The target is a bacterial ATP-cone domain-containing protein, with this sequence: MDQGVQVKKRDDGTLQPFDRNKVYNSLTAAGVMSNEAECLTVLMEHWVTRNAQSQVVKSSDIRGILIELLKILNPQVATVFESYKKP

The starting nanobody, numbered sequentially along its chain, is: QVQLVESGGGLVQAGGSLRLSCAASGFTISDSTSHWYRQAPGKEREWVAAIISDGGRTHYADSVKGRFTISRDNAKNTVYLQMNSLKPEDTAVYYCNVLIFDGPLLGAAYWGQGTQVTVSA

All the structures and binding outcomes here are a computer model's predictions, and none has been measured.

The first candidate has isoleucine in place of His35 in CDR1 and valine in place of His59 in CDR2, and the model predicts essentially unaltered binding. Ile35 meets target Leu73 as the histidine did, while Val59 stays against target Cys39 and Val42 but no longer reaches Glu38. Elsewhere, a new salt bridge from binder Arg57 to target Glu45 and some extra packing may offset lost hydrogen bonds to target Asn35. The starting design remains the running best.

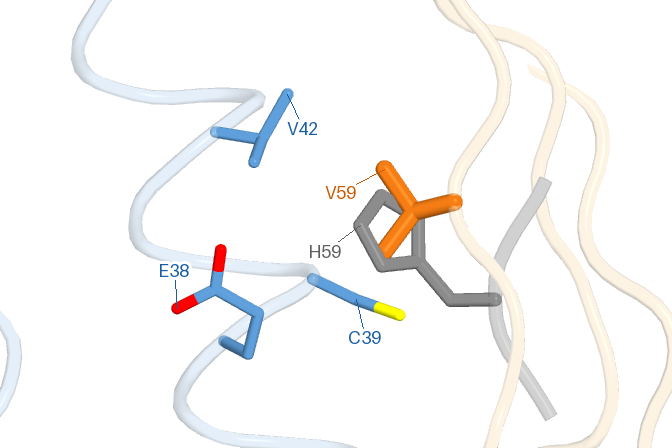
Valine in place of His59 beside target Glu38, Cys39 and Val42, with the old side chain gray, the new one orange and target residues blue. In every panel, a dashed line is a polar contact in that particular model; the description keeps to bonds found in a majority of the models.

Alanine in place of Pro104, together with phenylalanine in place of Leu105, both in CDR3, appears detrimental to predicted binding. Ala104 keeps the proline's backbone hydrogen bond to target Trp47 and adds one to Asn51, and Phe105 grazes target Ile65 where the leucine had no steady contact. The contacts don't explain the decline, and the pair is dropped.

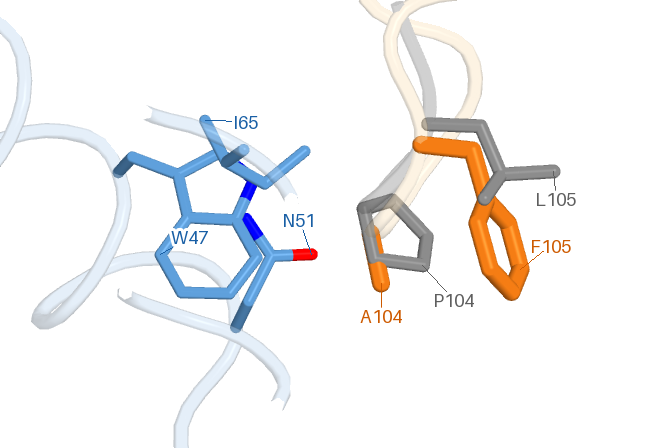
Alanine in place of Pro104 and phenylalanine in place of Leu105, with target Trp47, Asn51 and Ile65.

The thing to know about valine in place of Gly103, in CDR3, is that it greatly weakens the modelled interaction. The glycine only brushes target Trp47 and Asn51, and the valine makes no steady contact. Next door, though, Pro104 loses both its hydrogen bond to target Trp47 and its packing on Asn51. Glycine allows backbone angles that a branched residue resists, so it probably stays important here by shaping the loop.

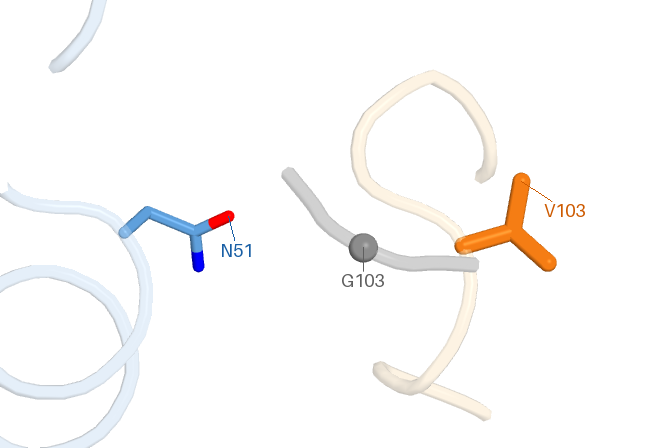
Valine in place of Gly103, near target Asn51.

If aspartate goes in place of Phe101 and serine in place of Pro104, the predicted verdict is severe impairment. The model cannot place this binder with confidence, so there are no new contacts to read. In the running best, the Phe101 ring lies against target Trp47 and Ile65, a greasy surface where a carboxylate would shed water for little return. The proline goes too, so the blame cannot be divided.

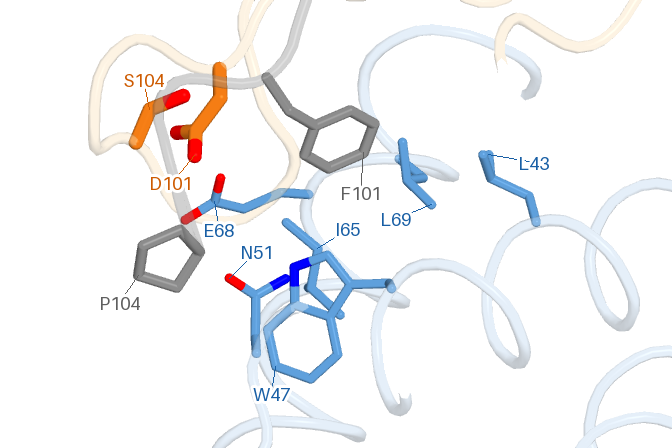
Aspartate in place of Phe101 and serine in place of Pro104, laid onto the earlier pose near target Trp47, Asn51 and Ile65.

With leucine in place of Pro104 alone, the binder is expected to bind more loosely. Leu104 still leans on target Asn51, but its backbone now hydrogen-bonds to that residue instead of target Trp47. Another nonpolar side chain is apparently not enough, perhaps because the proline ring also restrains the backbone. The proline stays.

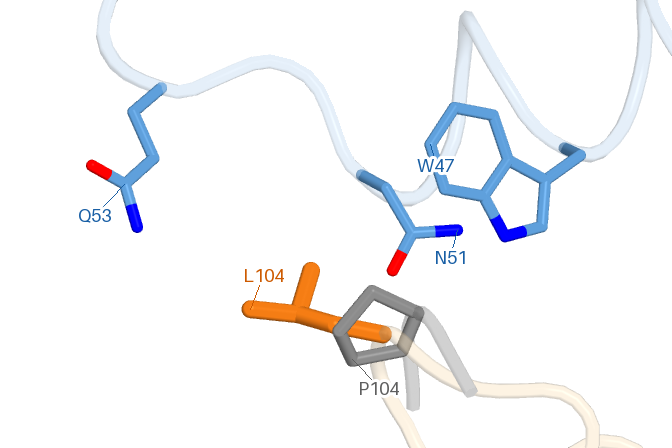
Leucine in place of Pro104, with target Trp47, Asn51 and Gln53.

For serine in place of Leu99 and isoleucine in place of Leu106, both in CDR3, the model predicts badly impaired binding. No reliable pose emerges. In the running best, Leu99 touches target Ile72 and Leu73, and Leu106 touches Leu69 and Ile72. Serine would strip nonpolar cover from that patch and isoleucine would move a branch closer to the backbone, so either could be responsible.

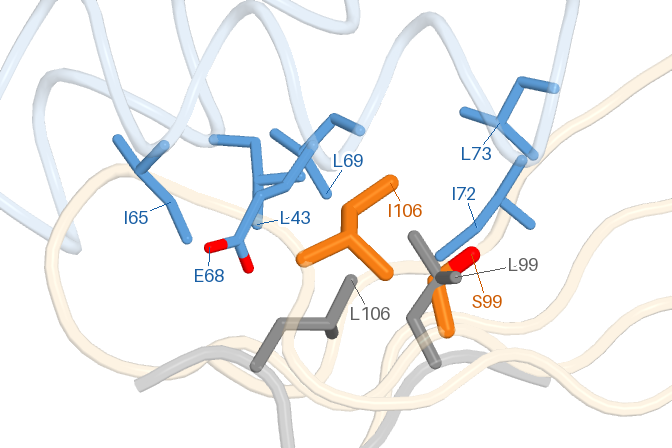
Serine in place of Leu99 and isoleucine in place of Leu106, laid onto the earlier pose near target Leu69, Ile72 and Leu73.

Glycine in place of Arg57, in CDR2, appears beneficial to predicted binding. The arginine rested on target Val42, whereas the glycine makes no steady contact, and binder Ile52 now reaches target Cys39. Removing a long, charged side chain from beside a nonpolar patch may let CDR2 settle more closely. This candidate becomes the running best, and Gly57 is carried forward.

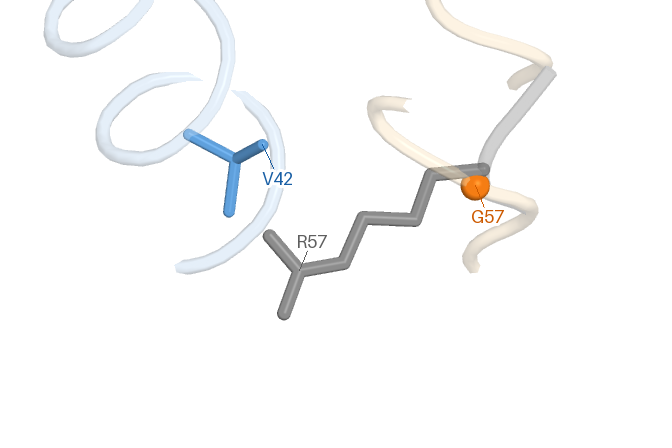
Glycine in place of Arg57, beside target Val42.

The thing to know about glutamine in place of Pro104 is that it weakens the computed interaction. Gln104 retains the backbone hydrogen bond to target Trp47 and the packing on Asn51, and adds a backbone hydrogen bond to Asn51. Since no contact is lost, the likelier explanation is proline's rigidity, which alanine, leucine and glutamine all lack. The running best keeps its proline.

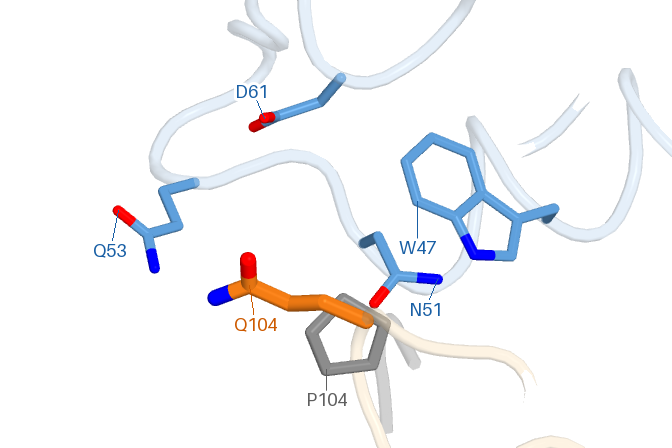
Glutamine in place of Pro104, with target Trp47, Asn51, Gln53 and Asp61.

If valine is introduced in place of Ile52, in CDR2, the predicted verdict is little or no change. The isoleucine spans target Cys39, Val42 and Leu43, while the shorter valine holds only Leu43, and binder Leu106 also slips off target Leu69. A branched nonpolar residue on Leu43 may be most of what this position needs. With nothing gained, Ile52 stays.

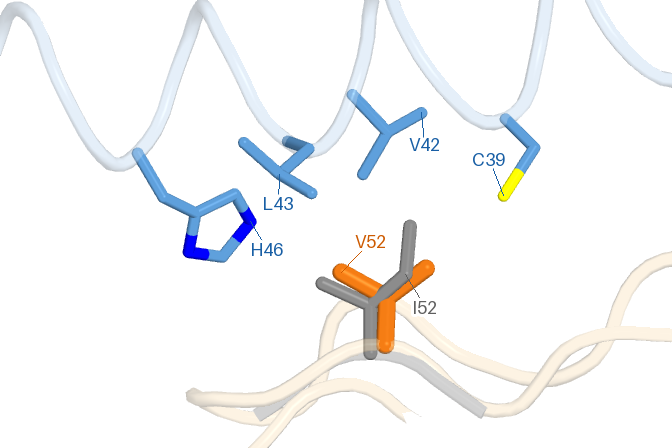
Valine in place of Ile52, with target Cys39, Val42, Leu43 and His46.

With tyrosine in place of Pro104 and serine in place of Ala109, both in CDR3, the binder is expected to bind far more loosely. The model finds no convincing arrangement for the complex. Tyrosine trades the proline at target Trp47 and Asn51 for a bulky ring on a freer backbone, and serine puts a hydroxyl where a methyl met target Ile72. Both are plausible liabilities, and neither is kept.

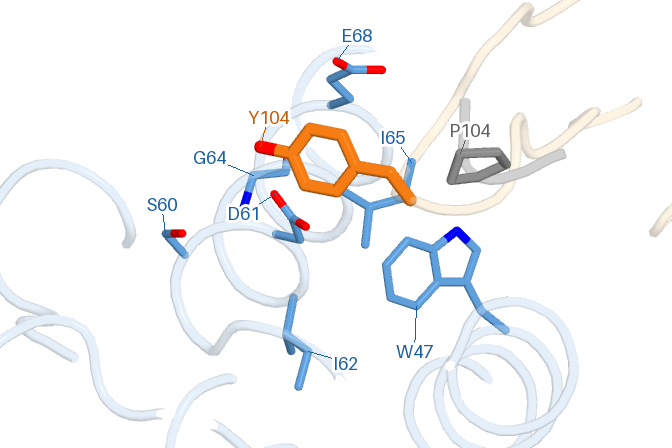
Tyrosine in place of Pro104, laid onto the earlier pose near target Trp47, Asp61 and Ile65.

Aspartate in place of Phe101 and serine in place of Pro104 come up again, now alongside Gly57, and the model predicts severely impaired binding. Once more the pose is uncertain. The change in CDR2 apparently cannot make up for removing both the aromatic ring on target Trp47 and Ile65 and the proline beside Asn51.

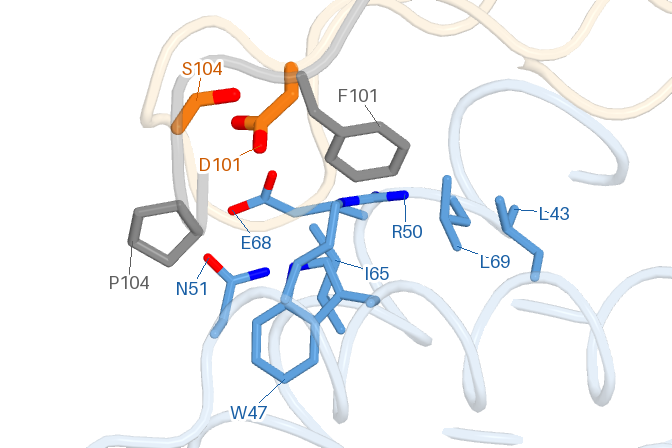
Aspartate in place of Phe101 and serine in place of Pro104, laid onto the earlier pose near target Trp47, Arg50, Asn51 and Ile65.

Serine in place of Asp54, in CDR2, appears roughly inconsequential for predicted binding. In the running best, the aspartate lies against target His46 and forms a salt bridge with Arg50. Serine gives up the bridge and only skims His46. Ion pairs open to water often contribute little, which may be the case here, and Asp54 is left as it is.

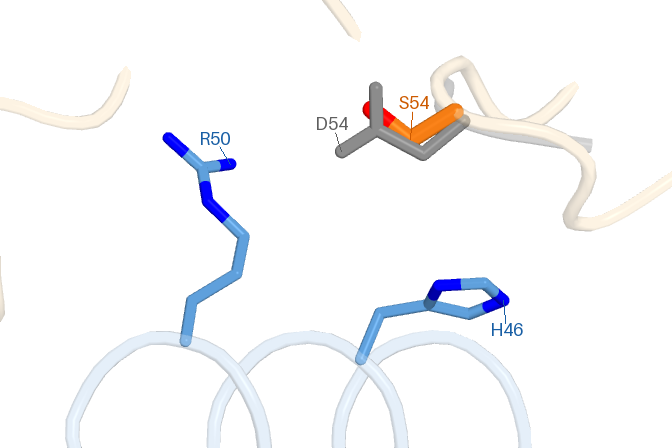
Serine in place of Asp54, with target His46 and Arg50.

The thing to know about aspartate in place of Leu106 is that it drastically weakens the modelled interaction. The leucine sits on target Leu69 and Ile72, and with aspartate the model no longer settles on a pose. A negative charge is a poor partner for those side chains, and nearby target Glu68 may repel it as well. This single substitution suggests that the position matters in its own right, and the leucine is retained.

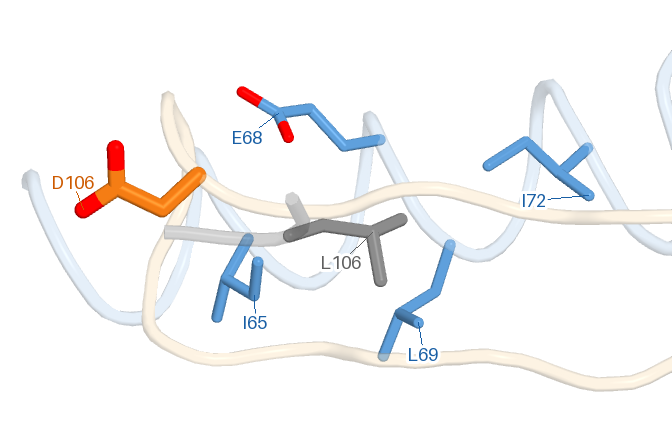
Aspartate in place of Leu106, laid onto the earlier pose near target Ile65, Glu68, Leu69 and Ile72.

If serine goes in place of both Ile52 and Pro104, the predicted verdict is heavy impairment. There is no trustworthy pose to inspect. Unlike the tolerated valine, serine at position 52 offers almost no nonpolar surface to target Cys39, Val42 and Leu43. But replacing Pro104 is costly even on its own, so the share due to Ile52 is unknown.

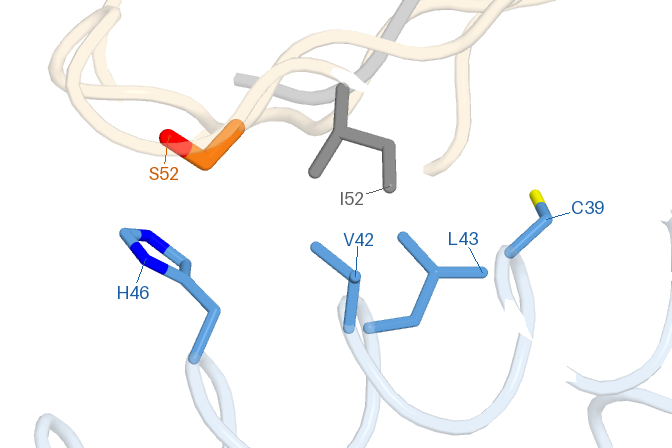
Serine in place of Ile52, with target Cys39, Val42, Leu43 and His46.

With tryptophan in place of Thr33, in CDR1, the binder is expected to bind more loosely. Both side chains rest on target Leu43, and the much larger indole picks up no further partner. The contacts give no clear cause, though the ring may be awkward to fit where threonine already suffices. Thr33 stays.

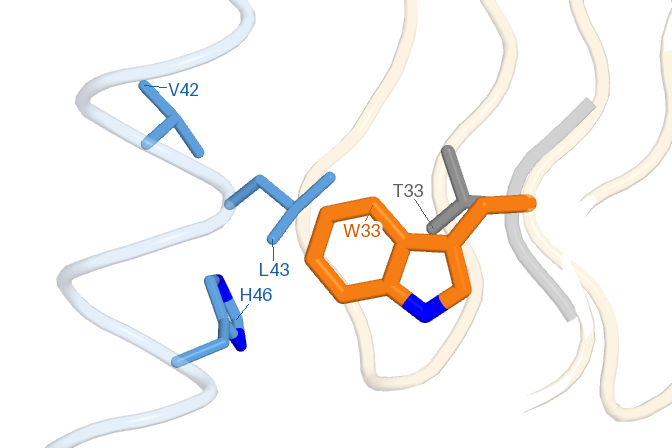
Tryptophan in place of Thr33, with target Val42, Leu43 and His46.

For tryptophan in place of Ile52 and tyrosine in place of Asp54, the model predicts greatly impaired binding. It cannot dock this candidate with any certainty. Ile52 fits against target Cys39, Val42 and Leu43, with Asp54 by His46 and Arg50, and large rings at both positions probably crowd that helix. The lost salt bridge is a weaker explanation, since serine removes it at little cost. Neither substitution is kept.

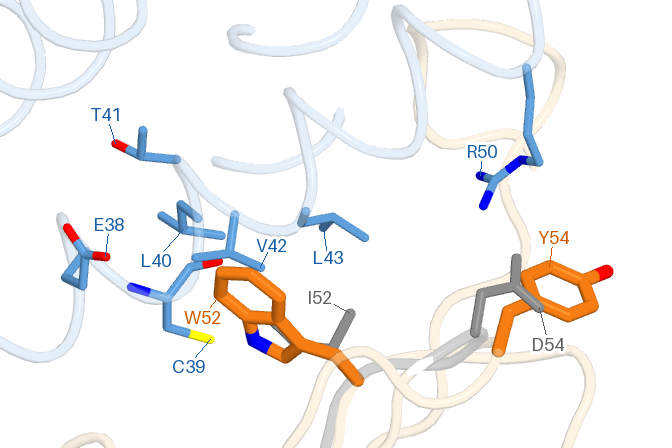
Tryptophan in place of Ile52 and tyrosine in place of Asp54, laid onto the earlier pose near target Cys39, Val42, Leu43 and Arg50.

Tyrosine in place of Leu99, combined with serine in place of Phe101, appears highly detrimental to predicted binding. The binder's placement is again unresolved. In the running best, Leu99 lies in light contact with target Leu43, Leu69, Ile72 and Leu73, so tyrosine may overfill that space, while serine would uncover target Trp47 and Ile65. The two effects cannot be separated, and both substitutions are dropped.

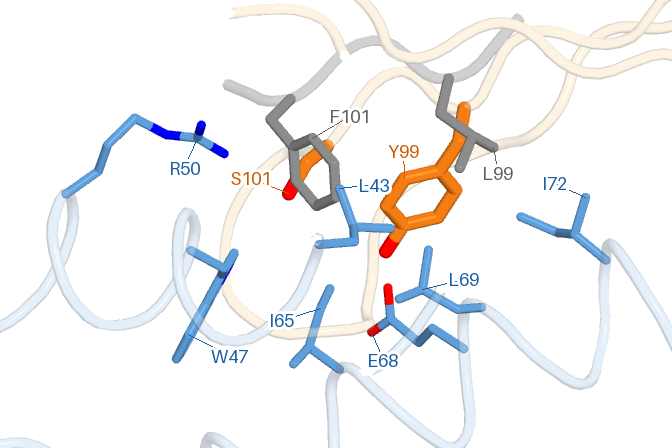
Tyrosine in place of Leu99 and serine in place of Phe101, laid onto the earlier pose near target Leu43, Trp47, Ile65, Leu69 and Ile72.

The thing to know about valine in place of Ala50 and alanine in place of Gly55, both in CDR2, is that together they strengthen the computed interaction. Val50 sits firmly on target Cys39, which the alanine hardly reached, while Ala55 loses the glycine's faint touch on target His46. Binder Ile52 shifts from Cys39 to His46, His59 also leaves Cys39, and Tyr37 gains packing on target Glu36. Target Arg50 now pairs with binder Asp31 instead of Asp54. Filling the gap over Cys39 is an appealing explanation, but neither substitution is tested alone. Both join Gly57 in the new running best.

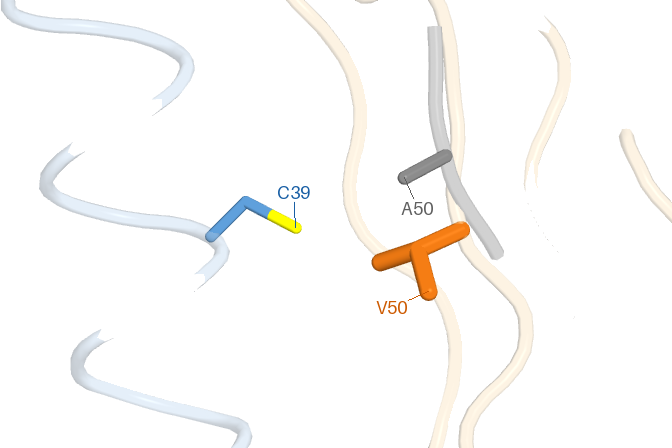
Valine in place of Ala50, beside target Cys39.

If valine is introduced in place of Ala109, the predicted verdict is severe impairment. Valine touches target Ile72 just as alanine does, but binder Leu106 moves from target Glu68 onto Ile72. Farther off, binder Asp31 loses its salt bridge to target Arg50, and Tyr37 its packing on Glu36. The extra bulk may wedge the binder out of position, and the alanine stays.

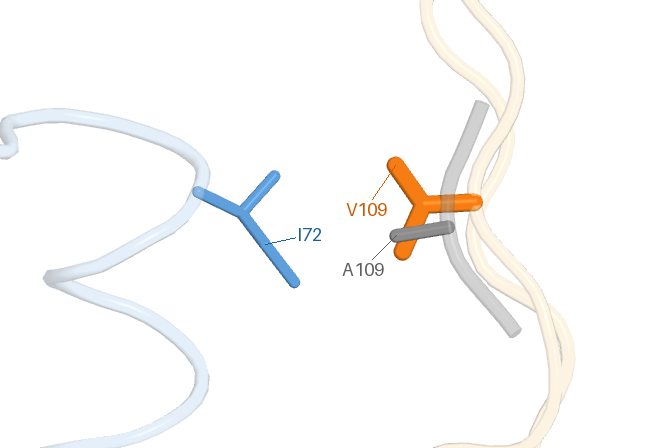
Valine in place of Ala109, beside target Ile72.

The overall best design has valine in place of Ala50, alanine in place of Gly55 and glycine in place of Arg57. It is predicted to bind far better than the starting nanobody, with a confidently modelled interface.

Its sequence is: QVQLVESGGGLVQAGGSLRLSCAASGFTISDSTSHWYRQAPGKEREWVAVIISDAGGTHYADSVKGRFTISRDNAKNTVYLQMNSLKPEDTAVYYCNVLIFDGPLLGAAYWGQGTQVTVSA

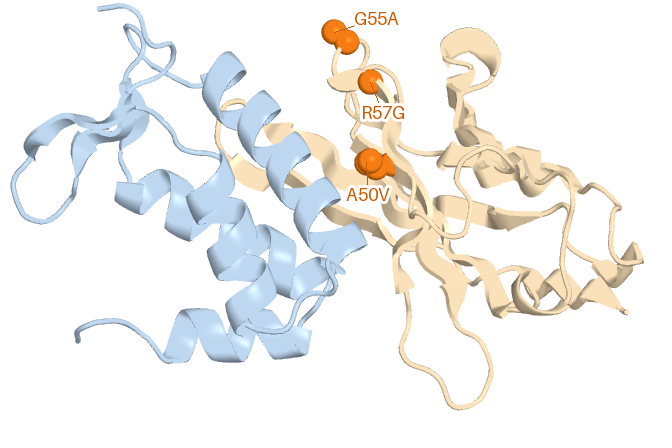
The whole final complex, with the target pale blue, the binder pale orange and the side chains that differ from the start as orange spheres.

The predictions favor a binder that covers this target's helical face with closely fitted nonpolar side chains. In CDR3, that means leucine at 106 by target Glu68, Leu69 and Ile72, and a residue as small as alanine at 109 against Ile72. Phe101, on target Trp47, Ile65 and Leu69, and Leu99 also look worth keeping, although they are only ever changed in pairs. Gly103 and Pro104 are favored, probably for the loop shape that presents a backbone hydrogen bond to target Trp47.

Along target Cys39, Val42, Leu43 and His46, the predictions favor modest side chains: threonine at binder position 33, isoleucine or valine at 52, valine at 50 together with alanine at 55, and glycine rather than arginine at 57. The framework completes the site, with binder Tyr37 and Trp47 at target Glu36, Arg45 and Trp111 at Leu73, and Asp62 at Asn35, though none of these is varied. Binder positions 35, 54 and 59 tolerate the milder changes tried, and the salt bridge from Asp54 seems dispensable.

What the predictions disfavor is charge against the nonpolar patch, large rings at 33 or at 52 and 54 together, added bulk at 103 or 109, and replacing Pro104, even when the replacement makes an extra hydrogen bond.